# Nanobody mutations against a Methanomassiliicoccaceae nucleotidyltransferase domain protein

The target was a nucleotidyltransferase domain protein from Methanomassiliicoccaceae.

Target sequence: MPSAKKKIYSIGELKEIVAPVAERYGVAKVYLFGSVARGDYDENSDYDFCIEPGRIQDLLALSGFFQDLRYAVGREIDLVDTKSLKPDFLNAVLSEGVIVYEE

Starting nanobody, numbered sequentially along the chain: QVQLQESGGGVVGPGGSLRLACAFSGRISDILIVAWFRQTPGEERDFVAAISLAYGLTSYGDFVEGRFTITRDNAKNTVNLQMNFLKPEDTADYYCAASTTYDLAPLYGYWGQGTQVTVSS

Modelled complex:
């Protein structure tokens, strides 16, 4: 399906967009980090998210969440995990990251 | 570049067990999902099992019927497939595959060379 790339949403707009998707899948928490969270993004930037999966219990559900989130925000996303983050990167997420959904 | 190497294949009688291993190396920080597929000559590859490396979440093909278990060992950069109660119809080449996305298909950009499992009646 051809679709125009959506603009980069503000943090407040992202919270509204992410909430119904995260609720549908039972996600415990969604963090935004990277250039959008820092405010230094450009028109080609993707959203960087990481999650606490909550009630997601299998890989099909995780893939469904990823696809629905990407569709909802209208741009490519990265979905990384906090368990494999190196200390420097984890510190950046904690210092620069924004919670955009918490159940 | 990611390299995948399967091991553990062999010949076993019906009802027996085998444990396959997939060792991955190279640029592995980007790998999100590791999966097993199987193929018999002249047929399409069948999905067997997959696991997310970060979350440990799994998925299995319907034919598995609880007989196989996929596990990860992130410290050793391996994923294992424990196969129990093997049947002659499980005879196939088994391939390890890896993906850098949570998209479904086509998800797997990296493949091993395969390991043969033969269940003789």
């Amino acid at each position: 399906m051809p679709s125009a790339k959506k603009k980069i949403y503000s943090i407040g707009e992202l919270k509204e967009i992410v909430a119904p998707v995260a609720e549908r899948y039972g996600v415990a928490k969604v963090y935004l980090f990277g250039s959008v969270a820092r405010g230094d993004y450009d028109e080609n930037s993707d959203y960087d998210f990481c999650i606490e999966p909550g009630r997601i219990q299998d890989l099909l559900a995780l893939s469904g969440f990823f696809q629905d989130l990407r569709y909802a925000v209208g741009r490519e996303i990265d979905l990384v995990d906090t368990k494999s983050l190196k200390p420097d990167f984890l510190n950046a997420v904690l210092s620069e990251g924004v919670i955009v959904y918490e159940e | 570049q990611v390299q995948l190497q399967e091991s553990g294949g062999g010949v076993v009688g019906p009802g027996g067990s085998l444990r396959l291993a997939c060792a991955f190396s190279g640029r592995i920080s980007d790998i999100l999902i590791v999966a097993w597929f199987r193929q018999t000559p002249g047929e399409e590859r069948d999905f067997v099992a997959a696991i997310s490396l970060a979350y440990g979440l799994t998925s299995y093909g319907d034919f598995v019927e609880g007989r196989f278990t996929i596990t990860r060992d992130n410290a050793k950069n391996t994923v294992n497939l424990q196969m129990n109660f093997l049947k002659p119809e499980d005879t196939a080449d088994y391939y390890c595959a890896a993906s850098t996305t949570y998209d479904l298909a086509p998800l797997y950009g990296y493949w091993g060379q395969g390991t043969q499992v033969t269940v003789s009646s």

All structures and binding effects described here were predicted by computation, and none was measured in a laboratory.

## Contacts across the binding loops

As a result of Y108F, the first step, predicted affinity was essentially neither gained nor lost. Neither side chain at this CDR3 position held a steady contact with the target, so the hydroxyl appeared dispensable. The starting design was retained.

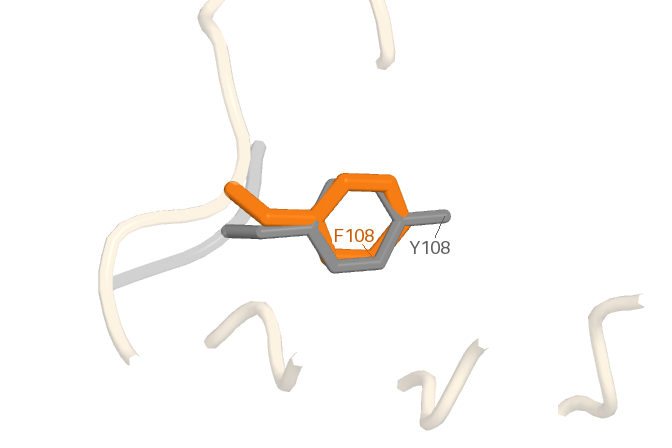
Y108F, with no target residue near enough to draw; close-ups show the old side chain in gray, the new one in orange and target residues in blue. Throughout, dashed lines are the polar contacts of just the one model drawn; the text follows the consensus of the predictions, so the two can differ.

Y55W in CDR2 and A105F in CDR3, placed together in the starting design, seemed favorable to predicted binding. The binder's Y55 had packed against target I51, P53, L62 and D81 and hydrogen-bonded to the backbone of V80. Tryptophan gave up that bond but extended the packing to target L79 and V80, as suits a larger ring on a mostly nonpolar patch. The new F105 grazed target L60, and the binder's D103 gained a hydrogen bond to target Q67. Neither mutation could be credited alone, and the pair became the best design so far.

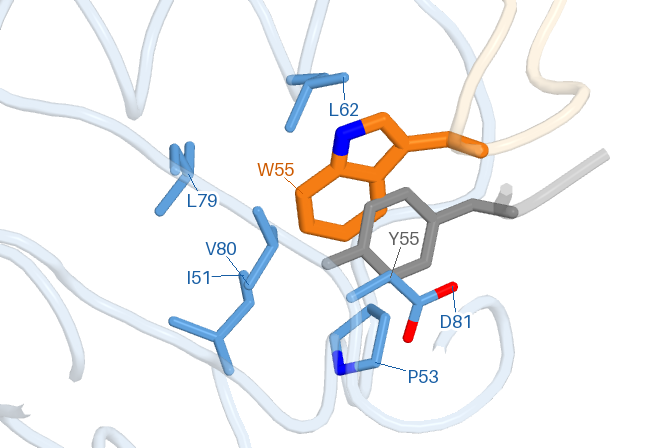
Y55W beside target I51, P53, L62, L79, V80 and D81.

With I33V in CDR1, the complex was predicted to be about as stable as before. Valine, one carbon smaller, still packed against target L59, although the binder's D103 lost its hydrogen bond to target Q67 and its L104 left target L60. Isoleucine was kept.

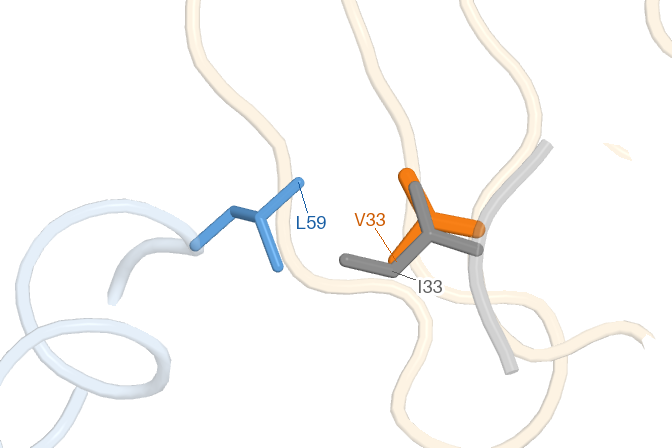
I33V beside target L59.

## CDR2 and the middle of CDR3

Between the best design so far and its W55R variant, the former was by far the better predicted binder. The variant could not be placed reliably on the target. A flexible, charged arginine was probably a poor replacement, in this background, for a ring covering target I51, P53, L62, L79 and V80. It was not adopted.

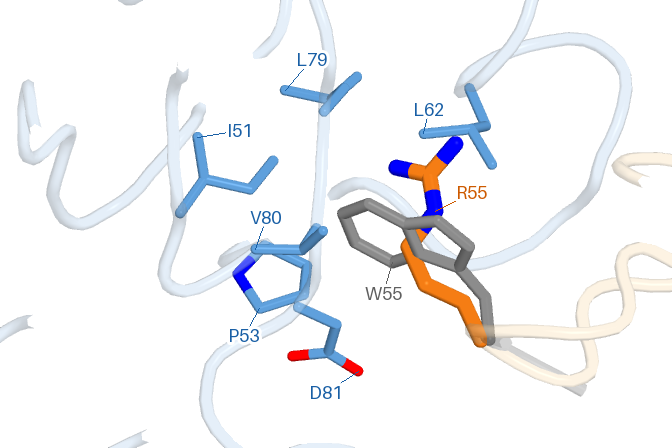
W55R laid onto the earlier design's pose, with target I51, P53, L62, L79, V80 and D81.

The next step combined S52T, L57T and T58I in CDR2, and predicted affinity fell sharply, with no dependable binding mode. The binder's S52 had only brushed target L59 and L62, but its L57 had packed along target Q57, D58, L59 and L62, and its T58 had formed a backbone-to-backbone hydrogen bond with target L59. Shortening the leucine may have removed useful packing, while the altered branching may have disturbed the backbone pairing. All three mutations were discarded.

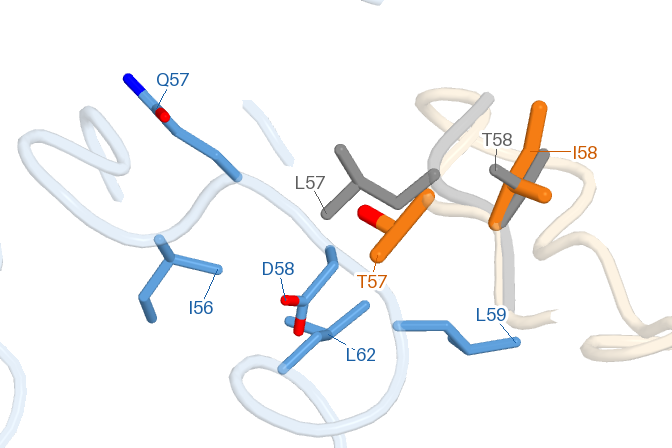
L57T and T58I laid onto the earlier design's pose, with target I56, Q57, D58, L59 and L62.

The variant carrying A50Y and A54L in CDR2 and T101Y in CDR3 was judged a severely impaired binder in the prediction. The original residues had made only light contacts: A50 with target L59, A54 with target S84, and T101 with target F66 and R70. Each replacement was much larger, so crowding may explain why no convincing complex emerged. The set was dropped.

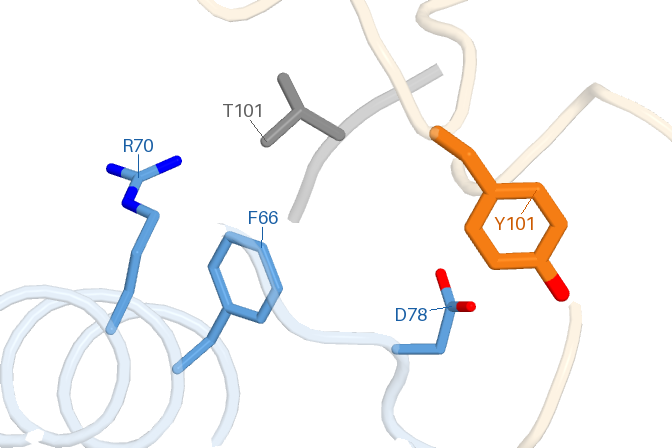
T101Y laid onto the earlier design's pose, with target F66, R70 and D78.

As a result of W55Y and D103S, predicted affinity was lost. Tyrosine restored the hydrogen bond to the backbone of target V80 but covered less of the surrounding patch. In CDR3, the binder's D103 had formed a salt bridge with target R70 and a hydrogen bond with Q67, whereas the short, neutral serine merely grazed target S63, F66 and Q67. Either change could have contributed, and neither was kept.

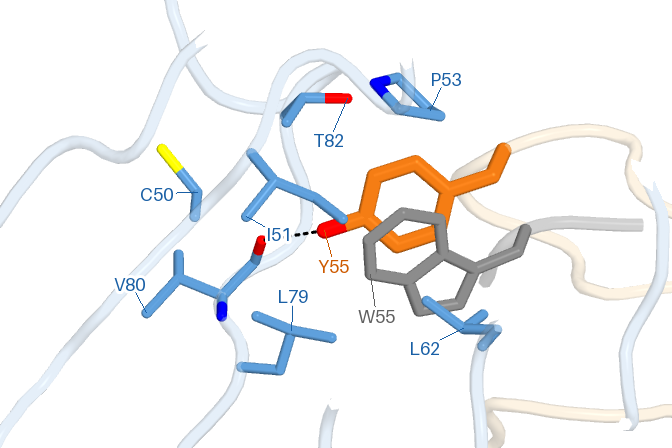
W55Y beside target I51, P53, L62, L79 and V80.

T58D and Y102K, placed in the best design so far, seemed highly unfavorable to predicted binding and left the binding mode unresolved. The binder's Y102 had laid its ring against target L62 and F66 while its backbone hydrogen-bonded to target S63. Lysine would bring a charge to that nonpolar surface, and aspartate might have disturbed the backbone pairing with target L59. Both were rejected.

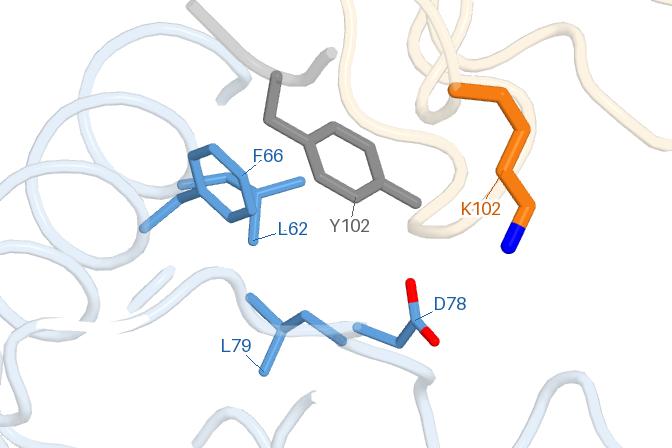
Y102K laid onto the earlier design's pose, with target L62, F66, D78 and L79.

## CDR1 and the neighboring loop contacts

With S29D in CDR1, the complex was expected to be about as stable as before. Neither serine nor aspartate engaged the target steadily, and the best design so far stayed unchanged.

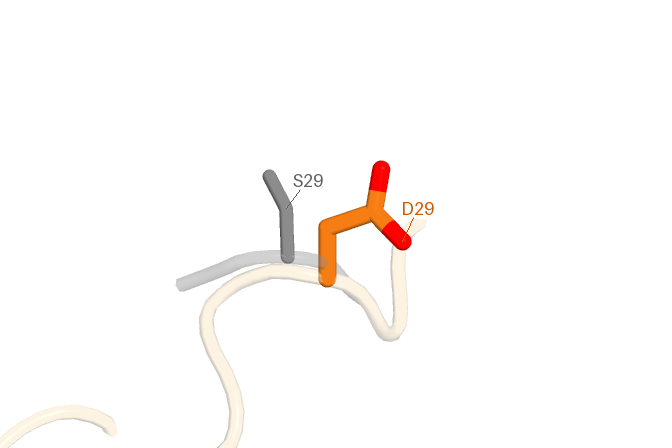
S29D, with no target residue near enough to draw.

Between the best design so far and a variant with S29D, L32K and W55R, the better predicted binder was the variant. The binder's L32 had made no steady contact, but K32 formed a salt bridge with target D78. R55 gave up much of the tryptophan's nonpolar packing for a salt bridge with target D81 and a hydrogen bond to T82. It also packed against target P53 and K83, despite the latter's like charge. D29 still had no steady partner.

Since W55R alone had been strongly unfavorable and S29D alone neutral, the gain evidently depended on the combination. One plausible reading was that K32 anchored CDR1 on the target's acidic D78–D81 strand and allowed arginine to settle at its other end. All three mutations were carried forward.

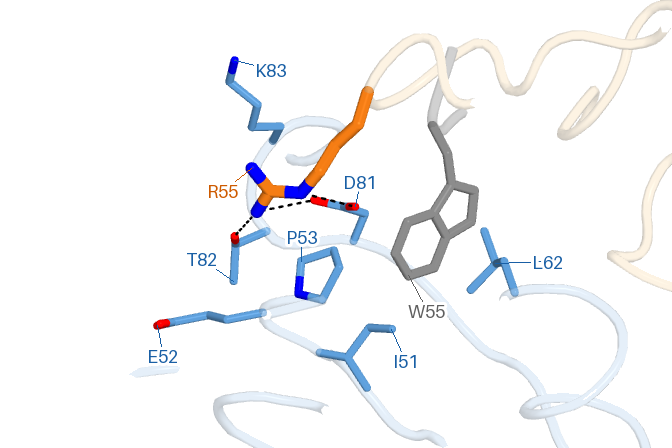
W55R beside target P53, L62, D81, T82 and K83.

The following step introduced S59D in CDR2 and Y102F in CDR3, and predicted affinity dropped steeply. Phenylalanine kept the tyrosine's packing on target L62, F66 and L79 and its backbone bond to S63, while aspartate grazed target L59 and L60 as serine had. Elsewhere, the binder's L57 left target L62 and its D103 lost the hydrogen bond to target Q67. These small shifts did not explain so large a loss, although a charge beside two leucines may have been costly. The pair was set aside.

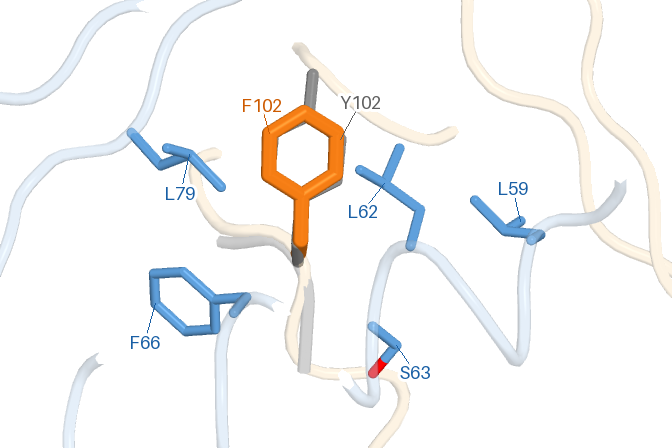
Y102F beside target L59, L62, S63, F66 and L79.

The K32A and I33F variant was rated a much poorer predicted binder, with no reliable placement on the target. Alanine could not form the salt bridge with target D78, and phenylalanine may have been too bulky where isoleucine or valine had fitted against target L59. Neither CDR1 mutation was retained.

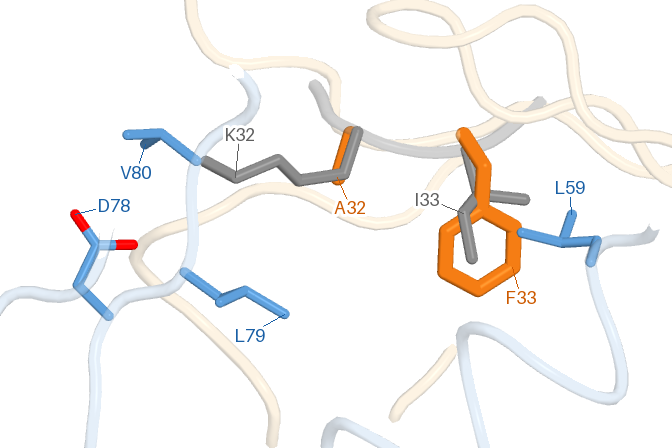
K32A and I33F laid onto the earlier design's pose, with target L59, D78, L79 and V80.

As a result of K32L and R55E, much of the predicted affinity was lost, along with any well-defined complex. The mutations removed the positive partners of target D78 and D81, and glutamate would probably have been repelled by D81. The lysine and arginine stayed.

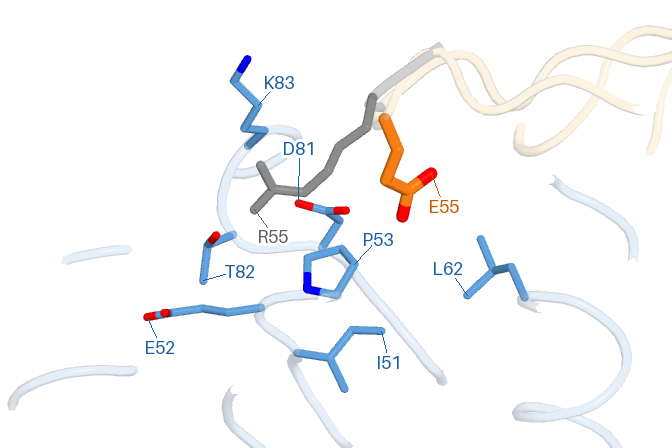
R55E laid onto the earlier design's pose, with target E52, P53, D81, T82 and K83.

## CDR3 and position 55

T101N, placed in the best design so far, seemed very unfavorable to predicted binding and gave no credible binding mode. The binder's T101 had packed against target F66. Asparagine is more polar and lacks threonine's methyl group and branching, so it may have suited the aromatic neighbor or the loop's shape less well. It was not kept.

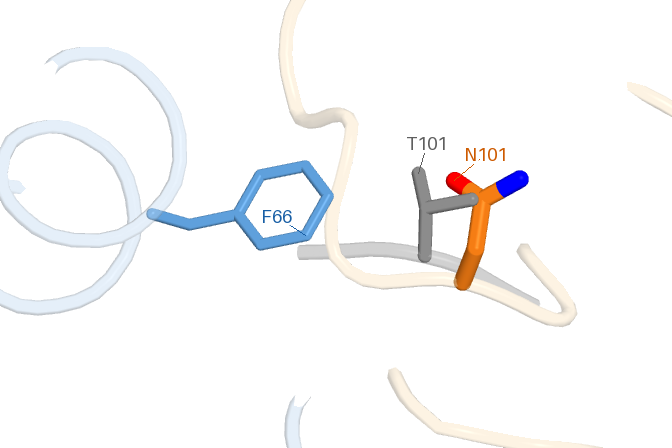
T101N laid onto the earlier design's pose, with target F66.

With L107E, the complex was predicted to be more stable. Neither residue touched the target steadily, and the only new contact was packing between the binder's D103 and target Q67. The contacts offered little explanation, so the effect may have been indirect. This variant became the best design so far.

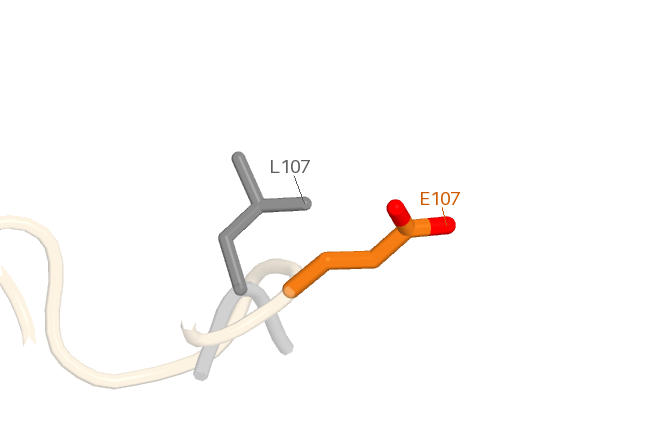
L107E, with no target residue near enough to draw.

Between the best design so far and a variant with S59G, Y102K and D103E, the former was much the stronger predicted binder. The variant had no trustworthy docking position. Lysine again displaced the ring that packed on target L62, F66 and L79. Glutamate kept the charge of the binder's D103 but may have been too long for its bonds to target Q67 and R70, and glycine may have loosened CDR2. None of the three was adopted.

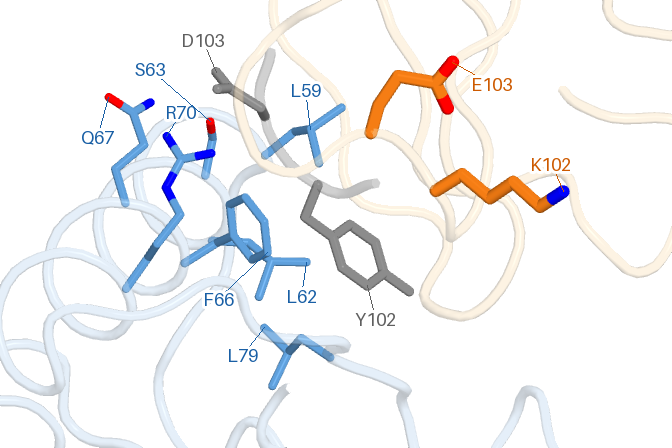
Y102K and D103E laid onto the earlier design's pose, with target L62, S63, F66, Q67, R70 and L79.

The next step was P106A, and predicted affinity rose. Neither proline nor alanine made a steady target contact, so the contacts did not account for the gain. Removing proline's backbone constraint may have let CDR3 sit more comfortably. The mutation was carried forward.

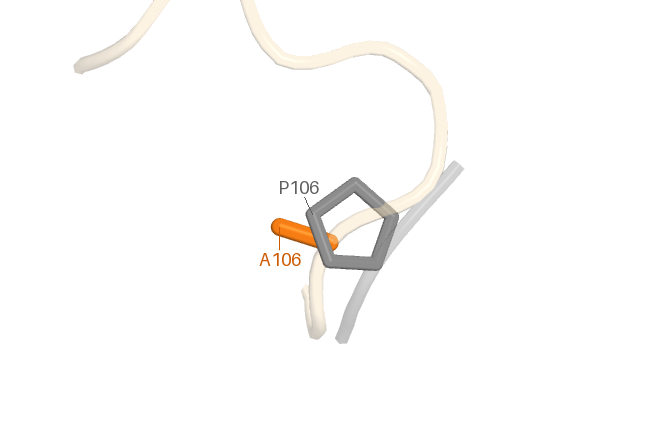
P106A, with no target residue near enough to draw.

The R55Y variant was judged a greatly impaired binder in the prediction. Tyrosine regained packing on target I51 and L62 and the hydrogen bond to the backbone of V80, but lost arginine's salt bridge with target D81 and hydrogen bond to T82. The binder's A54 also left target D81, its K32 left target V80, and its D29 lost a salt bridge it had by then formed with target K86. Arginine thus appeared to support a wider network of contacts in this background, and it was retained.

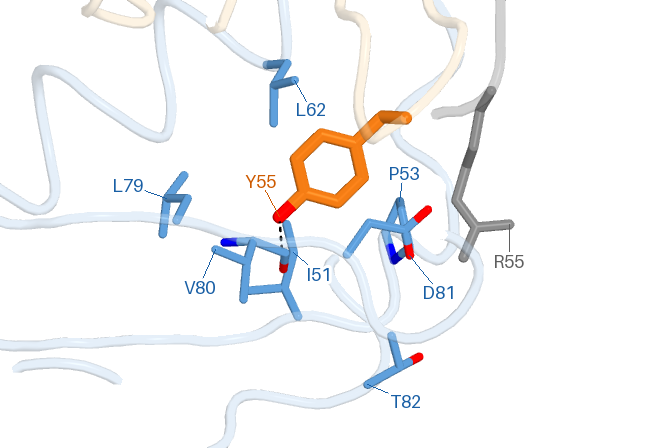
R55Y beside target I51, P53, L62, V80, D81 and T82.

## The interface as a whole

The best design overall carried S29D, L32K, Y55R, A105F, P106A and L107E. It was predicted to bind far better than the starting nanobody, and its interface was modelled with confidence.

Final sequence: QVQLQESGGGVVGPGGSLRLACAFSGRIDDIKIVAWFRQTPGEERDFVAAISLARGLTSYGDFVEGRFTITRDNAKNTVNLQMNFLKPEDTADYYCAASTTYDLFAEYGYWGQGTQVTVSS

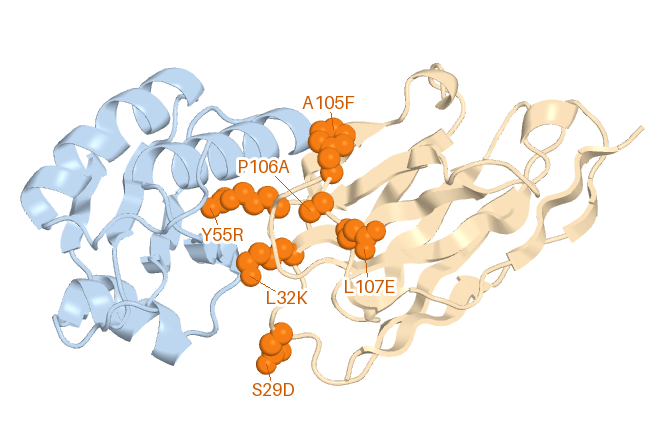
The whole final complex, with the target in pale blue, the binder in pale orange and side chains that differ from the start as orange spheres.

The predictions favored a binder that combined nonpolar packing with matched charges. On the target's helical face, L59, L60, L62 and F66 were covered by the binder's I33, L57, T101, Y102, L104 and F105. Valine was tolerated at position 33, while threonine was preferred to asparagine at 101. Backbone hydrogen bonds tied the binder's T58 to target L59, and its Y102 and L104 to target S63.

Around that core, the predictions favored positive side chains at binder positions 32 and 55 for target D78 and D81, and aspartates at 103 and 29 for target R70 and K86. Arginine at 55 was favorable only in the company of K32 and D29. Alanine at 106 and glutamate at 107 helped without steady target contact.

The predictions disfavored swapping that arginine back to tyrosine or removing the positive charges facing the acidic strand. Variants with added bulk at binder positions 33, 50, 54 or 101, new charges at 55 (negative), 58, 59 or 102, or replacements for L57 or D103 also fared poorly, although these changes came in groups and none could be blamed alone.